Designing a minibinder against muconolactone Delta-isomerase

The target was muconolactone Delta-isomerase from Actinomycetota.

Target sequence: MEFLVRTENTLPPDTPDDVRESLRKGERERAMQLRESGILKRLWRVPGRNATIGLYEAADPAELHDALVSLPMWKWMDITVEALATHPQEKAP

Starting binder sequence: SEEELRRILRRHEEVFRREVRRAAERGGGEGDMRQLASEKRFQRSILRVMAGLSDEEIDRAIDAVLRRVLRRAESPLEAEITRRLMAS

A model of the two together, with the target as the first chain:
């Protein structure tokens, strides 16, 4: 199943710079692992907002959950999920 | 289907139970409660998109799941965290 996941990052602005950079590095590394495994398909930045949209392919909501919780920024993410189905026009040649 | 909904709700229960236990291990502070609130919002989104429930049906379903988590709490702190999550 494909899921479109919108995340807004609420990391406190007074987070020490070394802590912030460590979290960003861990986030990039974990996202790369999710891409390599095929769970994370694509990421977009949302212009004008502190938000990211990710396209995830997971067997079920539990696999999606485990992927998202594994991200270092998880506890600062405001998350909204949309489940996607194949559009009829995508099935026809 | 009713069977698929039951499967989703059982998974929600196990996820909430795990996350409440983790929060209790960390002391149940403000950061832990923020993480649990994010979890609750995630599970609500899953019910909306996978089961097509109304907001009222989602509220009842999540509340029922959290009541079962509360009954299975293994410490006073787990119970308190669960009650705070239910009230949020």
């Amino acid at each position: 199943m494909e899921f479109l996941v919108r995340t807004e990052n609420t990391l406190p602005p007074d987070t020490p710079d070394d802590v912030r950079e460590s979290l960003r590095k861990g986030e990039r590394e974990r996202a790369m692992q999710l891409r390599e495994s095929g769970i994370l398909k694509r990421l977009w930045r949302v212009p004008g907002r502190n938000a990211t949209i990710g396209l995830y392919e997971a067997a079920d909501p539990a696999e999606l959950h485990d992927a998202l919780v594994s991200l270092p920024m998880w506890k600062w993410m405001d998350i909204t999920v949309e489940a996607l189905a194949t559009h009829p026009q995508e099935k026809a040649p | 289907s009713e069977e698929e909904l039951r499967r989703i709700l059982r998974r929600h229960e196990e996820v909430f139970r795990r996350e409440v236990r983790r929060a209790a291990e960390r002391g149940g502070g403000e950061g832990d409660m923020r993480q649990l609130a994010s979890e609750k919002r995630f599970q609500r989104s899953i019910l909306r998109v996978m089961a097509g429930l109304s907001d009222e049906e989602i509220d009842r379903a999540i509340d029922a799941v959290l009541r079962r988590v509360l009954r299975r709490a293994e410490s006073p702190l787990e119970a308190e965290i669960t009650r705070r999550l239910m009230a949020s």

All structures and outcomes described here were computed, and none was tested by experiment.

The first mutant carried Glu19Met, in helix 1 of the binder, and was predicted to impair binding. Glu19 had made no steady contact with the target, yet with methionine there the binder could no longer be placed with confidence. The contacts did not explain why, and the starting design remained the baseline.

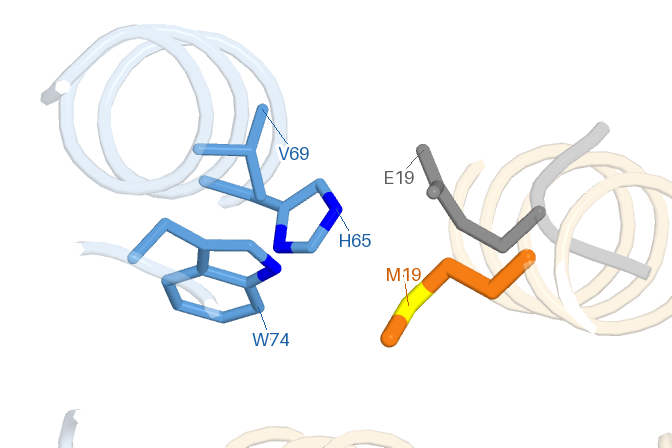
Glu19Met, with the old side chain in gray, the new one in orange, and target residues His65, Val69 and Trp74 in blue. Only one of the repeated predictions is pictured each time, with dashes for its possible hydrogen bonds; the text counts only contacts that most of the models share.

Pairing Glu19Trp with Ser45Trp, in helix 2, also impaired predicted binding. Ser45 had rested against the target's Val81, and the mutant had no reliable binding position. Tryptophan may have been too bulky for the space serine occupied, but a swap at position 19 had already caused the same trouble alone, so either could have been responsible.

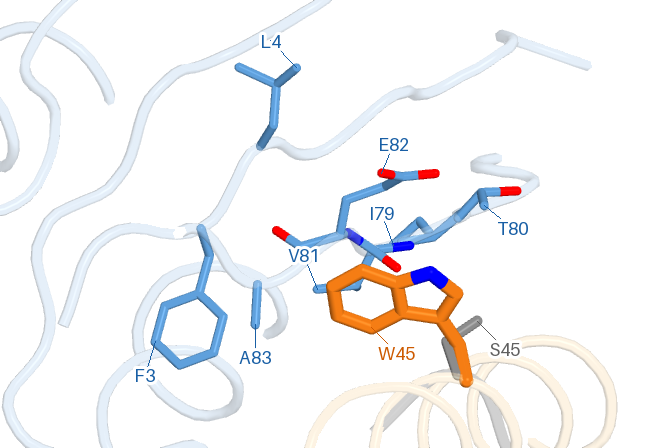
Ser45Trp laid onto the earlier design's pose, with target residues Phe3, Leu4 and Ile79 through Ala83.

Val49Thr, in helix 2, was predicted to improve binding greatly. Valine had touched only Ala83, on a target strand. Threonine lay against Val81, Glu82 and Ala83 and formed a hydrogen bond to the Ala83 backbone. The two side chains are nearly the same size, so the gain probably came from offering a hydroxyl to an available backbone group. Binder Gln35 lost its contact with target Lys75, apparently an affordable cost. This mutant became the baseline.

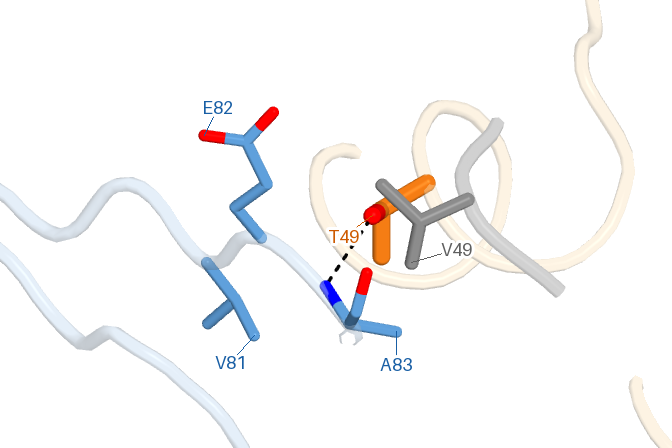
Val49Thr beside target residues Val81, Glu82 and Ala83.

On that background, Ser38Asn and Glu39Ser, both in helix 2, together improved predicted binding. Ser38 had hydrogen-bonded to the backbone of target Trp74 and Lys75, whereas the longer asparagine bridged the backbone of Trp74 and Met77. Ser39 kept the glutamate's hydrogen bond to target His65 but no longer reached Trp74. Binder Arg41 gave up its bond to the Met77 backbone, while in helix 1 Arg11 and Arg18 gained salt bridges to target Asp60 and Asp66, respectively, and Glu19 met His65. A smaller, neutral residue at 39 may have let helix 1 settle against this acidic patch, though neither swap was tested alone. Both were carried forward.

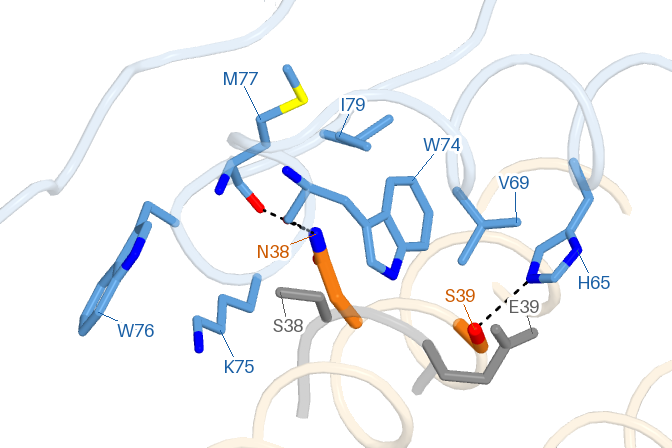
Ser38Asn and Glu39Ser, with target residues including His65, Trp74, Lys75 and Met77.

The next mutant combined Arg34Trp and Ser39Met in helix 2 and was predicted to impair binding severely. Arg34 had lain against target Lys75 and Trp76, but tryptophan met Thr10 instead. Methionine touched target Trp74 and lost the serine's hydrogen bond to His65. The whole binder shifted, its Arg11 switching from Asp60 to Asp66 and its Arg18 losing its salt bridge. The larger hydrophobic pair seemed incompatible with the earlier fit and was dropped.

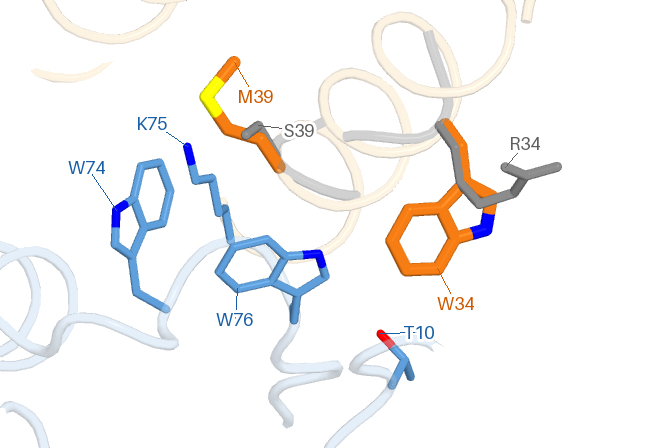
Arg34Trp and Ser39Met, with the old binder laid onto the new pose, near target residues Thr10, Trp74, Lys75 and Trp76.

Predicted binding was impaired by Val15Trp, a single swap in helix 1. Valine had fitted against target Ala62 and His65. Tryptophan hydrogen-bonded to His65 but left Ala62, while binder Glu19 lost its contact with His65 and binder Gln35 lost a backbone hydrogen bond to Trp74. The large ring probably disturbed the surrounding fit more than its new bond could repay, and valine stayed.

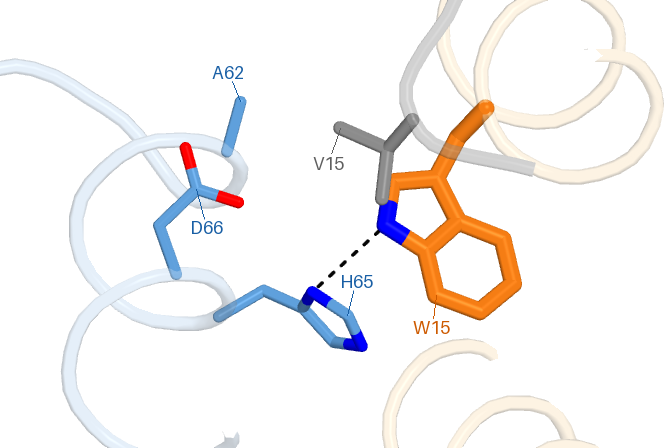
Val15Trp with target residues Ala62, His65 and Asp66.

Phe42Asn with Met50Ile, both in helix 2, was predicted to impair binding by a wide margin. Phe42 had sat in a largely hydrophobic patch formed by target Pro61, Leu64, His65, Leu68, Trp74 and Val81. Asparagine kept only Trp74 of these, touched Ile79 and bonded to the backbone of Met77 and Ile79. Isoleucine retained the methionine's contact with target Pro61 but lost Met1 and Ala83, and the binder moved on the target. Losing the aromatic anchor was the likeliest cause, although the two swaps were not separated.

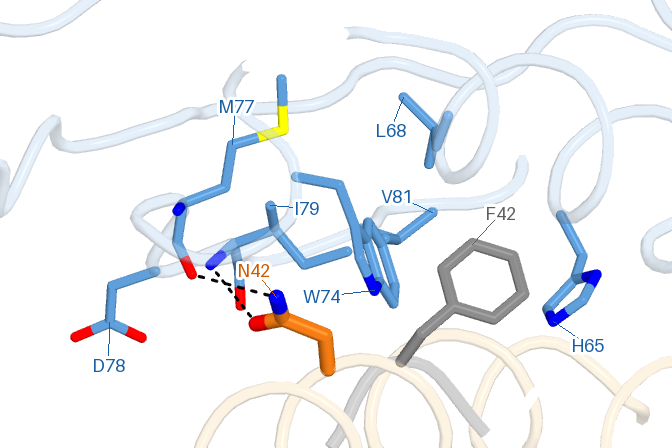
Phe42Asn among target residues including His65, Leu68, Trp74, Met77, Ile79 and Val81.

A mutant with one swap in each helix, Arg11Tyr and Arg41Asn, impaired binding in the prediction. The arginines had formed salt bridges with target Asp60 and Asp78, respectively. Tyrosine leaned on target Pro61 and Ala62, asparagine found no steady partner, and binder Phe42 slipped off Pro61. The new packing apparently did not make up for the lost charge pairs, and the baseline stood.

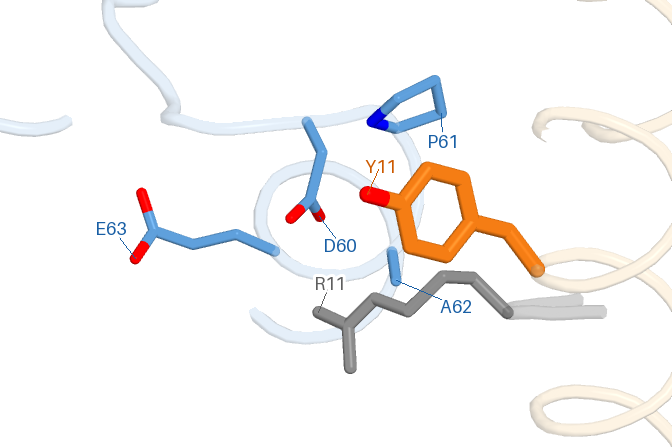
Arg11Tyr alongside target residues Asp60, Pro61, Ala62 and Glu63.

Arg18Asn in helix 1 and Met50Phe in helix 2 were together predicted to impair binding sharply. The salt bridge from Arg18 to target Asp66 disappeared, with no steady contact in its place. Phenylalanine still touched target Met1 and Ala83 but, unlike the flexible methionine, missed Pro61. Binder Phe42 also lost Pro61, and Arg34 lost target Trp76. Both the missing charge and the looser packing could have contributed.

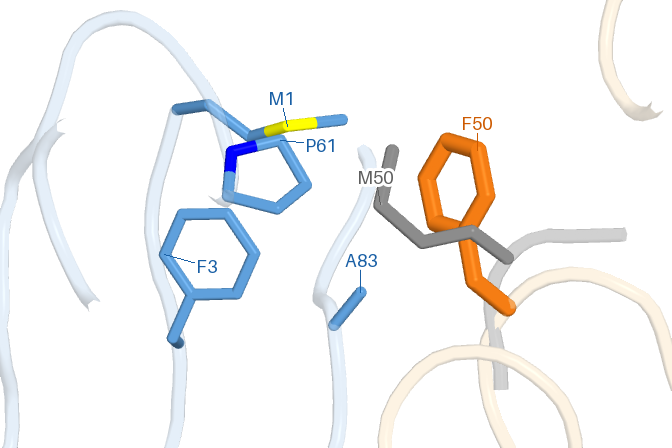
Met50Phe with target residues Met1, Phe3, Pro61 and Ala83.

His12Leu, alone in helix 1, impaired modelled binding. Neither histidine nor leucine touched the target steadily, so direct contacts offered no explanation. Binder Phe42 again lost target Pro61, which suggested an indirect effect on how the helices sat. Histidine was retained.

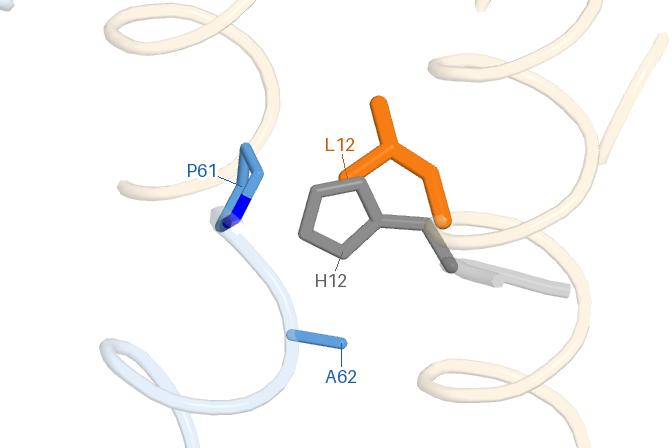
His12Leu shown with target residues Pro61 and Ala62.

A large predicted impairment followed from Arg18Glu with Arg41Val. The salt bridges to target Asp66 and Asp78 were both lost, as glutamate made no steady contact and valine only grazed target Ile79. Removing two positive charges and adding a negative one probably suited this acidic surface poorly. That agreed with the earlier mutants lacking either bridge, though each of those also carried a second swap.

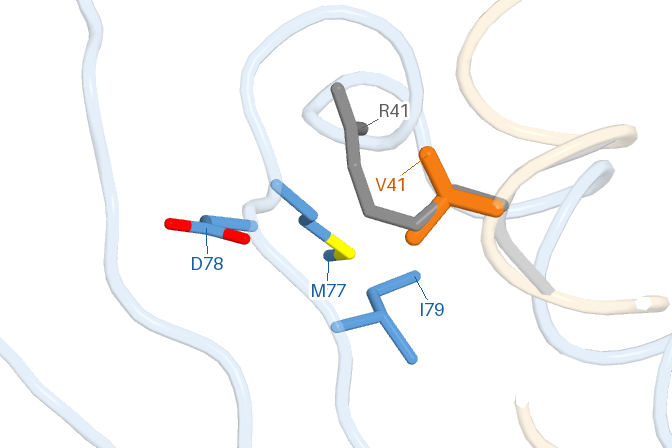
Arg41Val near target residues Met77, Asp78 and Ile79.

His12Phe and Glu19Ser, both in helix 1, were predicted to impair binding. Phenylalanine reached target Pro61, which histidine had not. Serine removed the close approach between Glu19 and the similarly charged target Asp66, but kept little of the glutamate's packing against His65. That packing may have mattered, although it could not explain the earlier cost of Glu19Met, when the glutamate had no steady contact. Neither swap was kept.

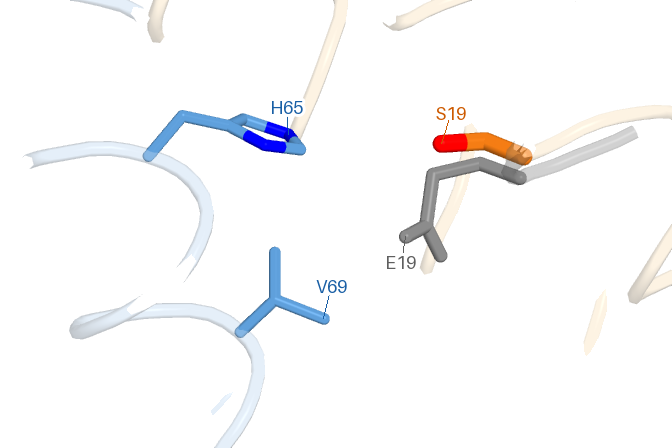
Glu19Ser with target residues His65 and Val69.

Arg41Lys and Gln43Trp, both in helix 2, were predicted to improve binding. Lysine preserved the salt bridge to target Asp78. Gln43 had had no steady partner, whereas tryptophan lay against target Pro61 and Ala62, extending the nonpolar contact beside binder Phe42. Asn38 also gained a hydrogen bond to the target's Lys75 backbone, but that bond had appeared in several poorer mutants too. The tryptophan packing was therefore the more plausible source of the gain, though it was not isolated. This mutant became the baseline.

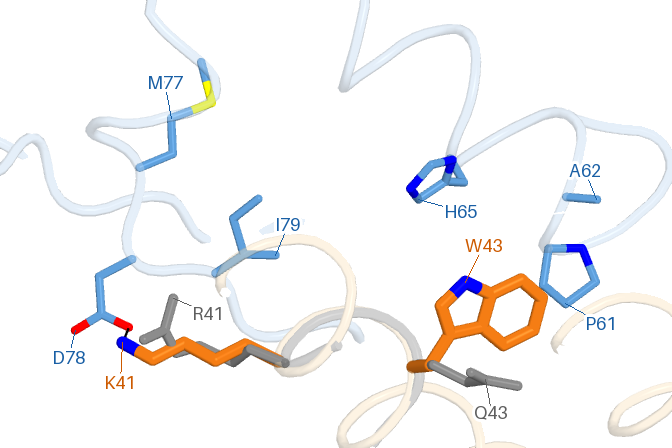
Arg41Lys and Gln43Trp, with target residues including Pro61, Ala62, His65 and Asp78.

Against this baseline, Arg34Pro with Ile46Leu in helix 2 greatly impaired predicted binding. Proline only brushed target Lys75, where arginine had covered Lys75 and Trp76, and it may also have distorted the helix. Leucine kept the isoleucine's contact with target Pro61 but exchanged Val81 for Phe3. Binder Asn38 lost its bond to Lys75 and Phe42 lost Pro61, so the disturbance extended along the helix.

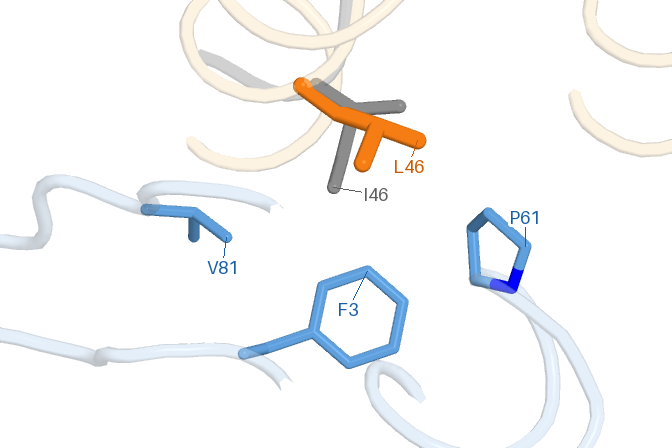
Ile46Leu with target residues Phe3, Pro61 and Val81.

The helix 1 swaps Arg11His and Glu19Asn were predicted to impair binding heavily. Histidine still touched target Asp60, but it is shorter than arginine and mostly neutral, and it made no salt bridge. Asparagine scarcely reached target His65, and binder Val15 lost Ala62. Once more, removing the like charge near target Asp66 brought no net benefit in a mutant that also gave up contacts.

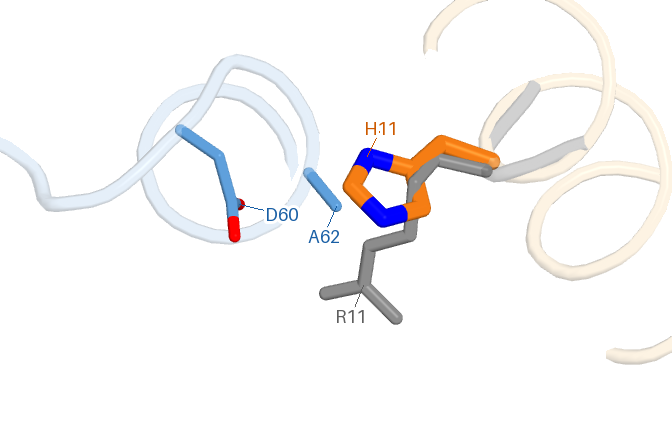
Arg11His beside target residues Asp60 and Ala62.

Gln35Phe with Asn38Ser, in helix 2, left predicted binding essentially unchanged. Phenylalanine kept the glutamine's contacts with target Trp74 and Lys75, including the backbone hydrogen bond, and added Val69. Serine still bonded to the Trp74 backbone but lost the bonds to Lys75 and Met77. Extra packing may have offset the lost hydrogen bonds, and the baseline was kept.

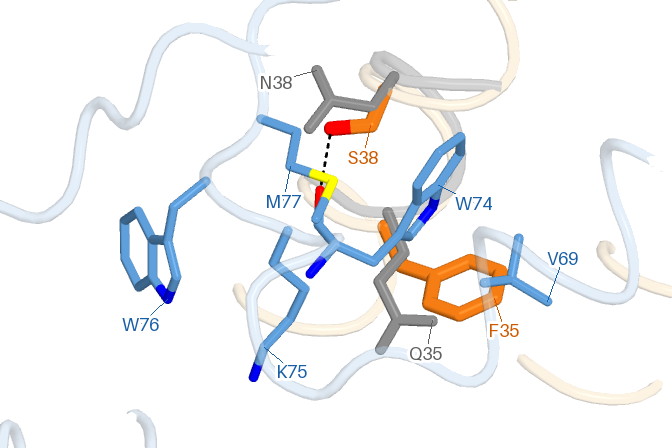
Gln35Phe and Asn38Ser, with target residues Val69 and Trp74 through Met77.

The best design overall carried Ser38Asn, Glu39Ser, Arg41Lys, Gln43Trp and Val49Thr. It was predicted to bind far better than the starting design, and its interface was modelled with confidence.

Final binder sequence: SEEELRRILRRHEEVFRREVRRAAERGGGEGDMRQLANSKKFWRSILRTMAGLSDEEIDRAIDAVLRRVLRRAESPLEAEITRRLMAS

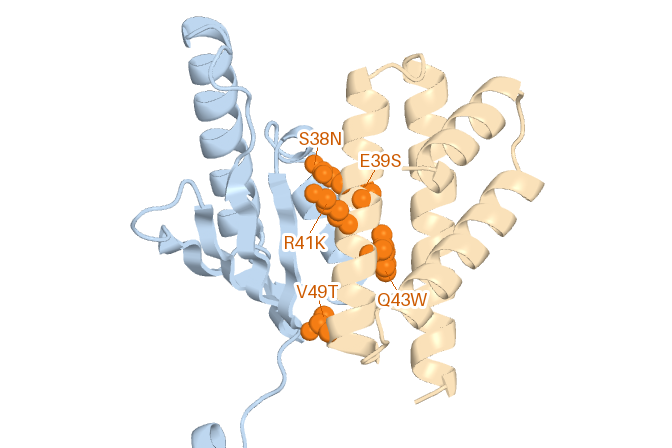
The whole final complex, with the target in pale blue, the binder in pale orange and the side chains that differ from the start as orange spheres.

Taken together, the predictions favored a hydrophobic center on binder helix 2. Phe42 sat against target Pro61, Leu64, His65, Leu68 and Val81, Trp43 covered Pro61 and Ala62, and Ile46 and Met50 continued the packing. Around this center they favored compact polar side chains: Thr49 bonding to the target's Ala83 backbone, the only gain traced to a single swap, Ser45 to the Val81 backbone, Asn38 to the backbone around Trp74, and Ser39 to His65. They also favored positive charges at binder positions 11, 18 and 41, facing target Asp60, Asp66 and Asp78, with lysine serving at 41.

The predictions went against mutants that removed those charges, made position 42 polar, or put bulky hydrophobic residues at 15, 39 or 45, although most of that evidence came from paired swaps. They also favored leaving binder His12, Glu19 and Arg34 in place, since every mutant that replaced one fared worse, even when the original residue made no steady contact with the target.